Side-chain substitutions in a minibinder against steroid delta-isomerase

This site on a steroid delta-isomerase from Myxococcia posed a problem of mixed chemistry. Prolines, leucines and a phenylalanine lay among amides, hydroxyls and charged groups, spread over loops, strands and helices. A binder had to cover nonpolar surface without leaving the neighbouring polar groups deprived of both water and a partner. All structures and outcomes here came from computational prediction, and none was measured.

The target sequence was: MKQGDGSMLAEDAALVAAQNSWKCVMSHDKEGWLSLMADDVLVEDPIGQGPTNPTGEGVRGKSALGEFYDQNIRDSQIHIETHESYHAGLESAHKLTLTTTLSNGVVSKVTSIFTYRLGEDGLITNLRGYWKLSDMSFSQP

The starting binder, 71 residues long, was: SDDMTDEEKARAIADAARGLAEFLKRRRKRRGLSDDQIERLIEMFLDEFKDEYTDEMLEEAYDILVERVLG

Folding the sequences together gives this model.
């Protein structure tokens, strides 16, 4: 659906971008995942200090995000279950459960809200996870 | 839930600490987190439970985390 100011983005572009991000994460498609991101993307997963955001400042830019992928995604099995999704404008919000099996066999699980914002070029500029470490559960093999 | 006994609460927080410890060990090994960052994460985790669990329960969980992750 075209917008009146020359935008070529579909009405559901932010929903589709989130879905593509989940596919890439679950399939370990690093290049595909990074290709969804703006050069100046900011990933706050979580918002504030956490094990994957130790400074609390988030991960900015594709180079740092590539390192984030290698540290947190590459050697893990990640299943993403979508409970609800909403989109408006260039943003989407989703209630997700992320189940991560780490290379040492530990399984972590978090259910929270994750939001995505796009730039006008259709690339993800912001990914925000609304979770705290205390929201995670852990199990061992 | 609010129906947990003190014994069930103590077990629950200790089990959570053991799981978190293995999670943090993995990240420490890969040099993703410094010892100071790990200490901060442990403090933040336990602080979220300070109004629900006794100081004794939280101290045991702290001991588990420090021993397994930093020891």
């Amino acid at each position: 659906m075209k917008q009146g100011d020359g935008s070529m983005l579909a009405e559901d572009a932010a929903l589709v971008a989130a879905q593509n991000s989940w596919k890439c994460v679950m399939s370990h498609d690093k290049e595909g995942w990074l290709s969804l991101m703006a050069d100046d993307v900011l990933v706050e997963d979580p918002i504030g200090q956490g094990p994957t955001n130790p400074t609390g400042e988030g991960v900015r830019g594709k180079s740092a995000l590539g390192e984030f992928y290698d540290q947190n995604i590459r050697d893990s099995q990640i299943h993403i279950e979508t409970h609800e999704s909403y989109h408006a404008g260039l943003e989407s919000a989703h209630k997700l459960t992320l189940t991560t099996t780490l290379s040492n066999g530990v399984v972590s699980k978090v259910t929270s809200i994750f939001t995505y914002r796009l730039g006008e070029d259709g690339l993800i500029t912001n990914l925000r996870g609304y979770w705290k470490l205390s929201d995670m559960s852990f199990s061992q093999p | 839930s609010d129906d947990m006994t003190d014994e069930e609460k103590a077990r629950a927080i200790a089990d959570a600490a053991r799981g978190l410890a293995e999670f943090l060990k993995r990240r420490r090994k890969r040099r993703g987190l410094s010892d100071d960052q790990i200490e901060r994460l442990i403090e933040m985790f336990l602080d979220e439970f300070k109004d629900e669990y006794t100081d004794e329960m939280l101290e045991e969980a702290y001991d588990i985390l420090v021993e397994r992750v930093l020891g």

The binder presented two helices to the site. On the first, Phe23 lay among the target's Pro51, Leu102, Ser108, Met136 and Phe138, while Arg26, Arg27 and Arg30 made polar contacts. Leu33, in the connecting loop, met the target's Pro51 and Pro54. On the second helix, Phe45 rested against the target's Leu133 and Ser134. Each trial made a substitution in the template, meaning the best design up to that point, and was judged against it.

In trial 1, F45D was predicted to render the binder far less potent at binding than the template. The phenylalanine ring had covered the target's Leu133 and Ser134, and with aspartate in its place the binder could not be positioned reliably. A short, charged side chain is costly to strip of water and offers a leucine little surface, which probably accounted for the loss. Phe45 stayed.

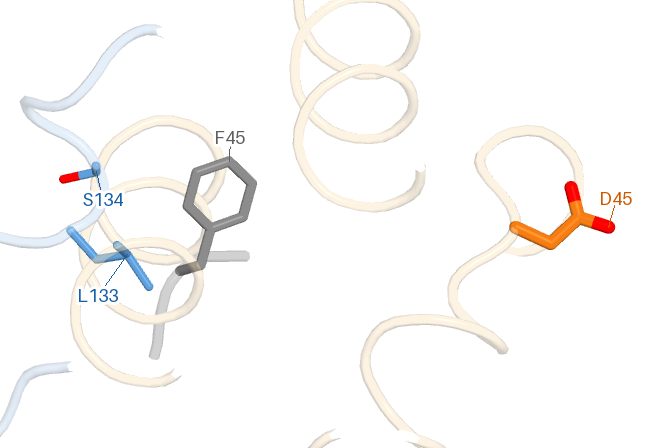
F45D laid onto the template's pose, with the old side chain in gray, the new one in orange and the target's Leu133 and Ser134 in blue. Throughout, dashed lines are the polar contacts of just the one model drawn; the text goes by what most predictions agree on, which may be fewer bonds.

When the binder took on L33I in trial 2, the result was a predicted loss of binding. The binder's Leu33 had leaned on the target's Pro51 and Pro54, whereas the isoleucine variant gave no dependable arrangement to inspect. The two side chains are equal in size and similarly nonpolar, but isoleucine branches nearer the backbone, so shape may have mattered in this loop. The template was unchanged.

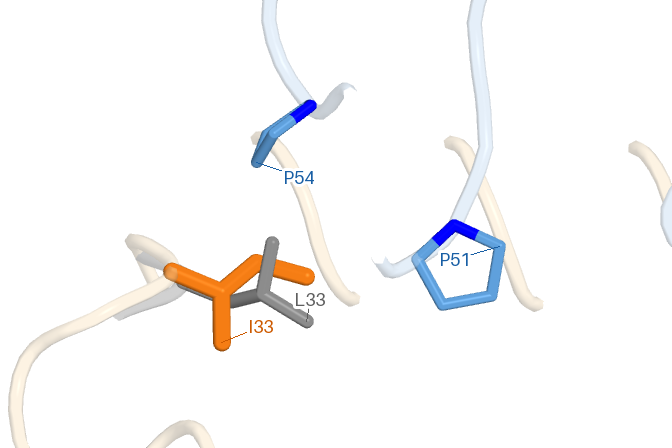
L33I beside the target's Pro51 and Pro54.

In trial 3, F45W made the binder far more potent in its modelled binding. Tryptophan met the same target residues as phenylalanine, Leu133 and Ser134, and on the first helix the binder's Arg31 gained a contact with the target's Thr52. The broader indole ring plausibly covered the same patch more completely, which can improve an interaction without adding a partner. This variant became the template.

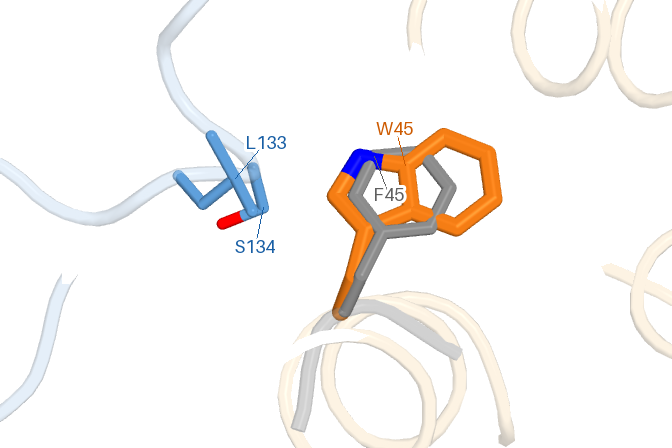
F45W with the target's Leu133 and Ser134.

Carrying F23I in trial 4, the binder was severely impaired in predicted binding. Isoleucine still reached the target's Pro51, Leu102 and Phe138, but no longer Ser108 or Met136. Elsewhere, the binder's Leu20, Arg26 and Arg31 lost their respective contacts with the target's Leu133, Asn104 and Thr52, and a new hydrogen bond from binder Glu48 to target Ser134 did not make up the difference. The flat ring apparently spanned a wide, mostly nonpolar surface that a compact side chain could not. Phe23 was kept.

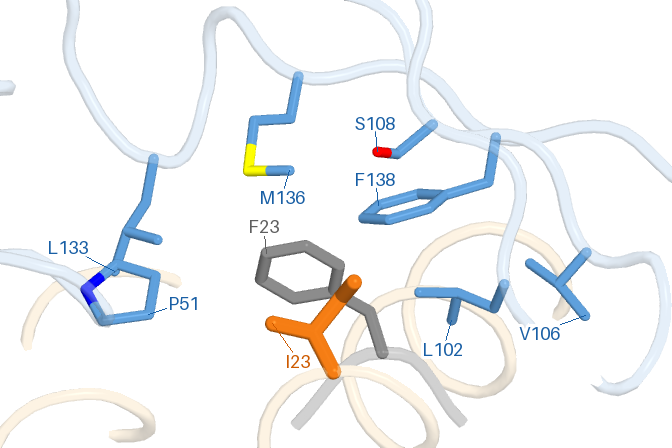
F23I among the target's Pro51, Leu102, Val106, Ser108, Leu133, Met136 and Phe138.

In trial 5, R18H was predicted to leave the binder about as potent as the template. Arg18, on the binder's first helix, had no consistent partner on the target, and histidine only grazed the target's Gln140. The position seemed too peripheral for its charge or shape to count for much, and the substitution was not carried forward.

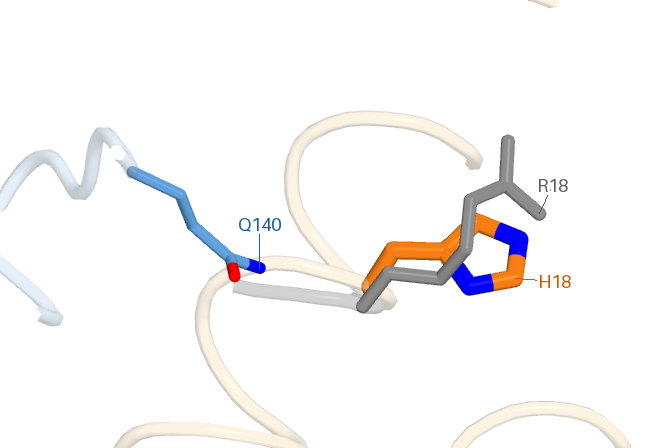
R18H near the target's Gln140.

Giving the binder R26V in trial 6 brought an improvement in computed binding. On the first helix, arginine had lain against the target's Leu102 and Asn104 and formed a hydrogen bond to Ser103. Valine kept the packing and gave up the bond. The binder's Leu33 also picked up the target's Pro51, while its Arg31 drew away from the target's Thr52 and Gln71. An exposed hydrogen bond often earns little because water competes for it, so valine may have supplied the useful contact without the cost of ordering a long, charged chain. Val26 joined Trp45 in the template.

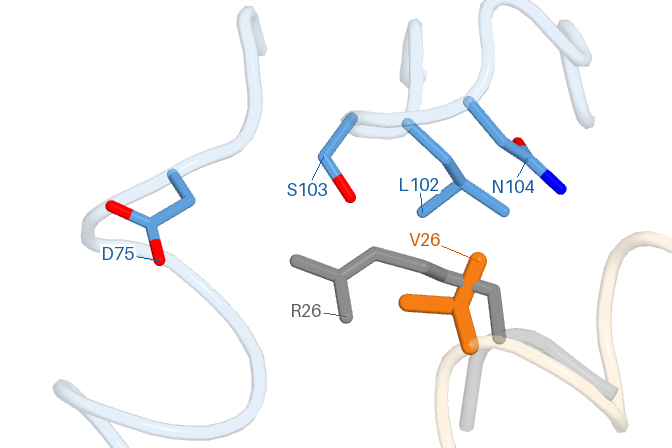
R26V with the target's Asp75, Leu102, Ser103 and Asn104.

In trial 7, F49E made the binder neither clearly more nor less potent in the prediction. Phe49, on the second helix, had rested on the target's Ser134, which glutamate scarcely reached. The binder's neighbouring Glu48 gained hydrogen bonds to that serine's side chain and backbone. Either the ring had contributed little against so small and polar a partner, or the new bonds offset its removal. The template kept Phe49.

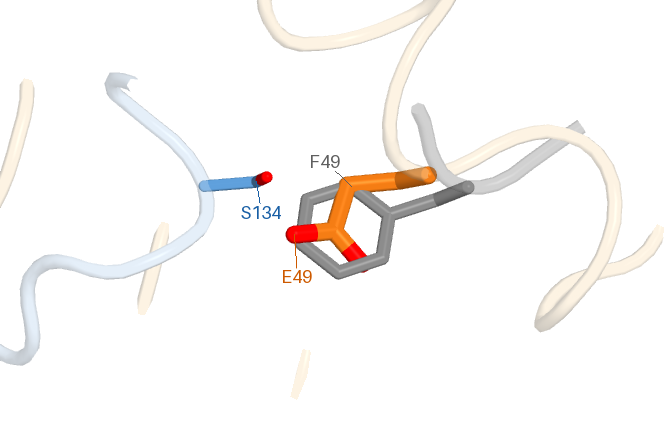
F49E next to the target's Ser134.

With L20F in trial 8, the binder was essentially unchanged in expected binding. Leucine at this first-helix position had touched the target's Leu133 and Phe138, whereas phenylalanine touched Met136 and Phe138. The binder's Leu41 and Met44 now met the target's Leu133, and its Glu48 formed a hydrogen bond to that residue's backbone. However, binder Trp45 lost target Ser134, and binder Glu48 lost target Lys132. The larger ring seemed to redistribute contacts without net benefit, and Leu20 stayed.

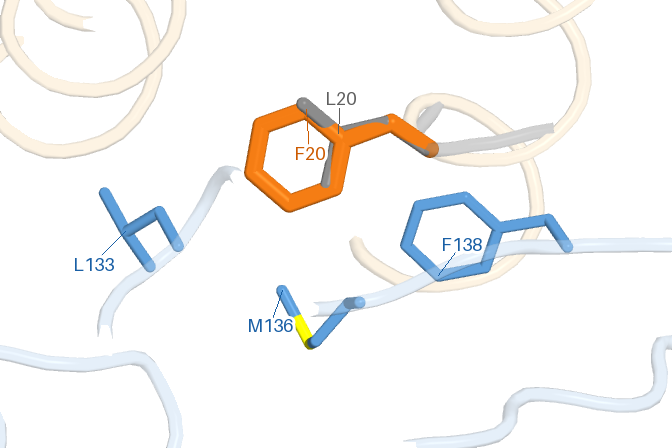
L20F alongside the target's Leu133, Met136 and Phe138.

In trial 9, R31M was predicted to render the binder more potent than the template. Arg31, near the end of the first helix, had only brushed the target's Gln71. Methionine settled against the target's Thr52, Pro54 and Gln71. The binder's Phe23 gained target Leu133 and its Arg27 gained target Pro51, although its Leu33 lost that proline. A flexible, uncharged chain probably suited the proline ring and threonine methyl group better than a strongly hydrated arginine did. Met31 entered the template.

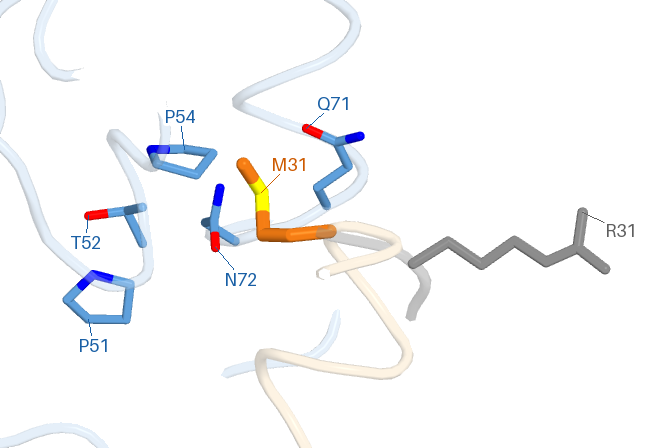
R31M, with the old binder laid onto the new pose, among the target's Pro51, Thr52, Pro54, Gln71 and Asn72.

When the binder took on M31P in trial 10, modelled binding declined. Proline kept the target's Gln71 but reached neither Thr52 nor Pro54. The binder's Phe23 also lost target Leu133, and its Arg27 lost target Pro51 and Thr52. Short reach was a likely cause, and proline, which lacks the backbone hydrogen used in helical bonding, may also have disturbed the end of the helix. Met31 was retained.

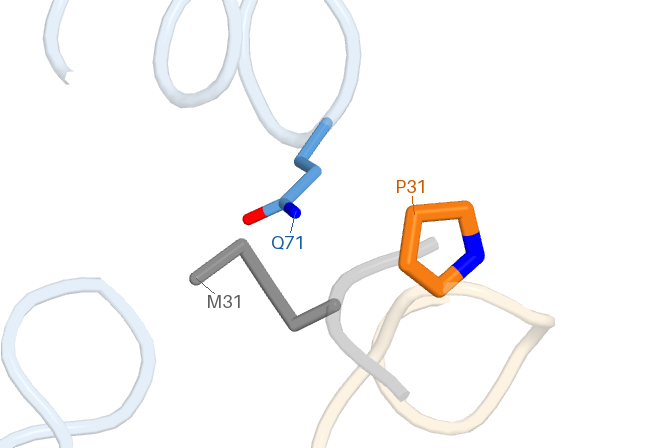
M31P, with the old binder laid onto the new pose, beside the target's Gln71.

In trial 11, W45I rendered the binder less potent in its computed binding. Isoleucine still met the target's Leu133 and Ser134, but along the second helix the binder's Gln37 lost target Pro54, and its Arg40 lost a hydrogen bond to target Gln49. Together with the aspartate and phenylalanine results, this suggested that position 45 benefited from breadth as well as nonpolar character. Trp45 remained.

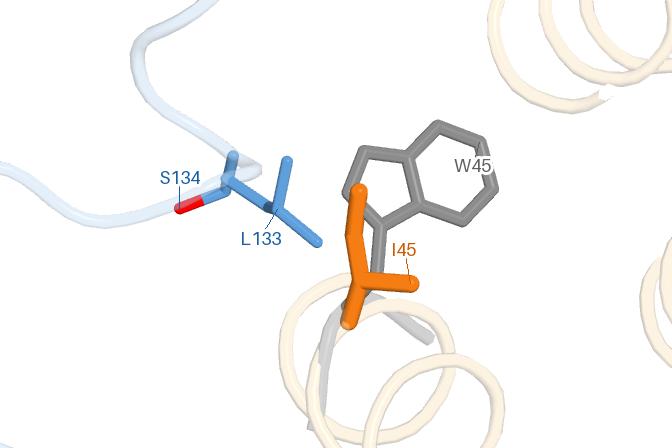
W45I against the target's Leu133 and Ser134.

Carrying R30V in trial 12, the binder was about level with the template in predicted binding. On the first helix, Arg30 had lain along the target's Gln71 and formed a salt bridge with Asp75, but it also sat near the target's positively charged Arg74. Valine kept the Gln71 contact and added a hydrogen bond to it through the binder's backbone. Removing the charge may have taken away an attraction and a repulsion of similar size. The substitution was not adopted.

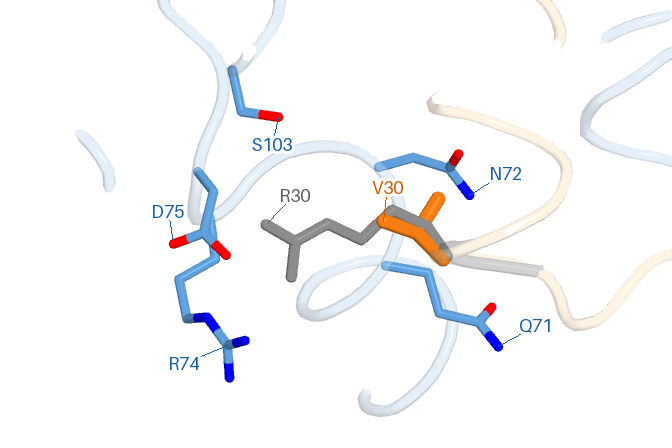
R30V with the target's Gln71, Asn72, Arg74, Asp75 and Ser103.

In trial 13, M44Q was expected to leave the binder roughly equal to the template in potency. Methionine on the second helix had rested against the target's Gln49, and glutamine formed a hydrogen bond to it instead. Two amides must give up bonds to water in order to pair, so the exchange was plausibly an even one. Met44 stayed.

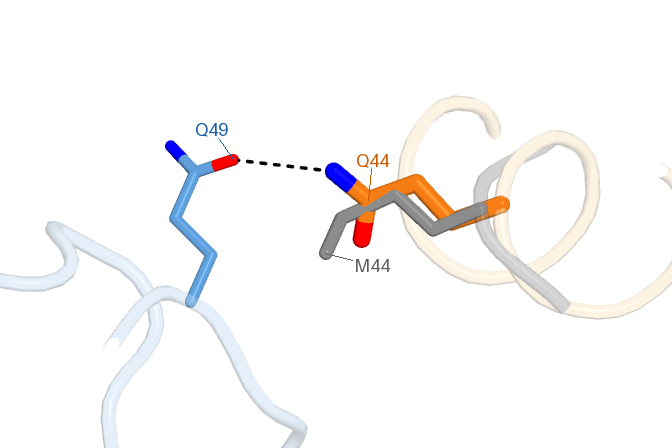
M44Q facing the target's Gln49.

Introducing L33W in trial 14 resulted in a large loss of predicted binding. In this template the binder's Leu33 touched only the target's Pro54, while tryptophan touched both Pro51 and Pro54. Yet the binder's Phe23, Arg27 and Gln37 lost their respective contacts with the target's Leu133, Pro51 and Pro54. The bulky ring may have displaced both helices, so that one residue gained at its neighbours' expense. As with isoleucine, the loop appeared sensitive to a departure from leucine's shape, and Leu33 was kept.

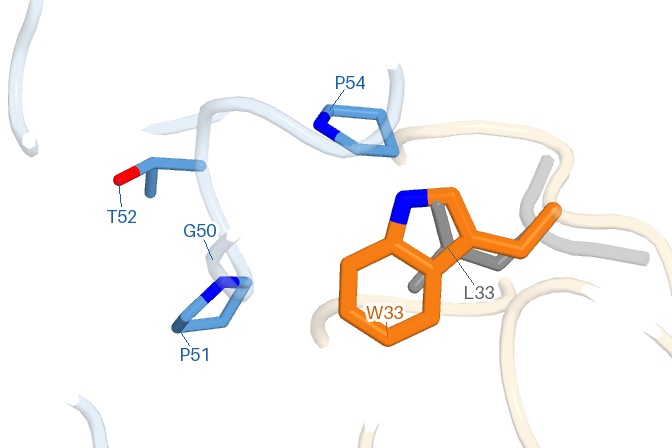
L33W by the target's Gly50, Pro51, Thr52 and Pro54.

In trial 15, R30H made the binder no more and no less potent, as far as the prediction could tell. Histidine lay against the target's Gln71 and formed a hydrogen bond to its backbone, giving up both the salt bridge to Asp75 and the close approach to Arg74. Arginine, valine and histidine had all touched Gln71 and fared alike, which suggested that the salt bridge was dispensable. The template kept Arg30.

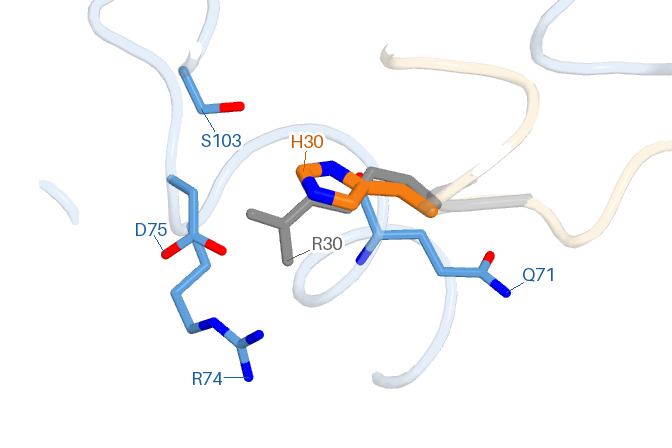
R30H with the target's Gln71, Arg74, Asp75 and Ser103.

Bearing L20V in trial 16, the binder was little changed in modelled binding. Valine reached the target's Leu133 and Phe138, as leucine had. Since phenylalanine had also made little difference, position 20 seemed to accept nonpolar side chains over a range of sizes. Leu20 remained.

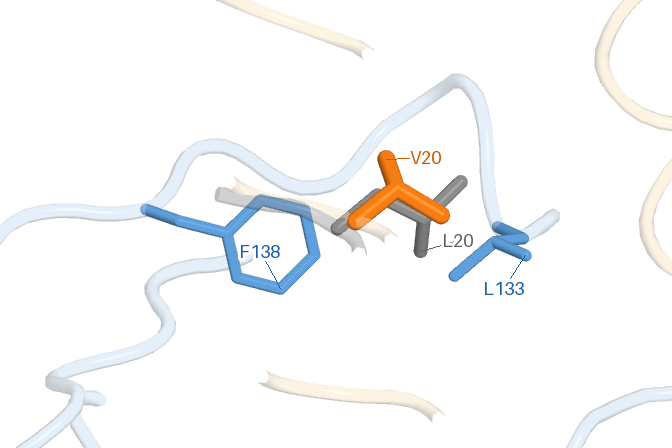
L20V beside the target's Leu133 and Phe138.

In trial 17, M31T was predicted to make the binder less potent than the template. Threonine held the target's Gln71 but missed Thr52 and Pro54. As with proline, the binder's Phe23 lost target Leu133 and its Arg27 lost target Pro51 and Thr52. The same losses from two different short residues pointed to reach as the shared problem, while the long arginine had probably been hindered by its charge. Met31 stayed.

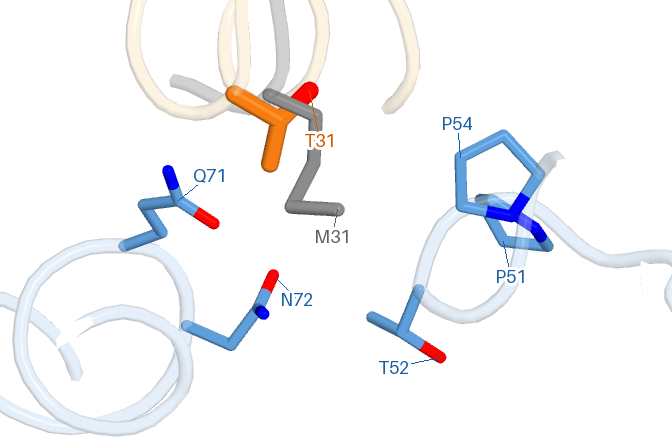
M31T among the target's Pro51, Thr52, Pro54, Gln71 and Asn72.

The best design overall was the template established in trial 9, carrying R26V/R31M/F45W. Its predicted binding was far better than that of the starting binder, and its interface was modelled with confidence.

Its sequence was: SDDMTDEEKARAIADAARGLAEFLKVRRKRMGLSDDQIERLIEMWLDEFKDEYTDEMLEEAYDILVERVLG

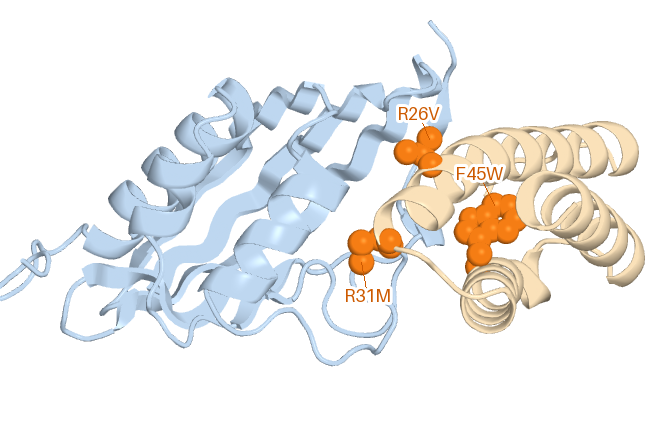
The whole final complex, with the target in pale blue, the binder in pale orange and the side chains of R26V/R31M/F45W as orange spheres.

Against this target, the predictions favored an aromatic anchor on each binder helix: phenylalanine at 23, across the surface around the target's Pro51, Leu102, Met136 and Phe138, and tryptophan at 45, over its Leu133 and Ser134. They also favored a compact nonpolar valine at 26 against the target's Leu102 and Asn104, a long uncharged methionine at 31 reaching its Thr52 and Pro54, and leucine at 33 beside that same proline. Binder positions 18, 20, 30, 44 and 49 tolerated the substitutions tried, and a new hydrogen bond was no guarantee of improvement. The changes to avoid, by these predictions, were trading either anchor's ring for a smaller branched chain, placing an acid at 45, shortening the side chain at 31, and adding bulk or branching near the backbone at 33.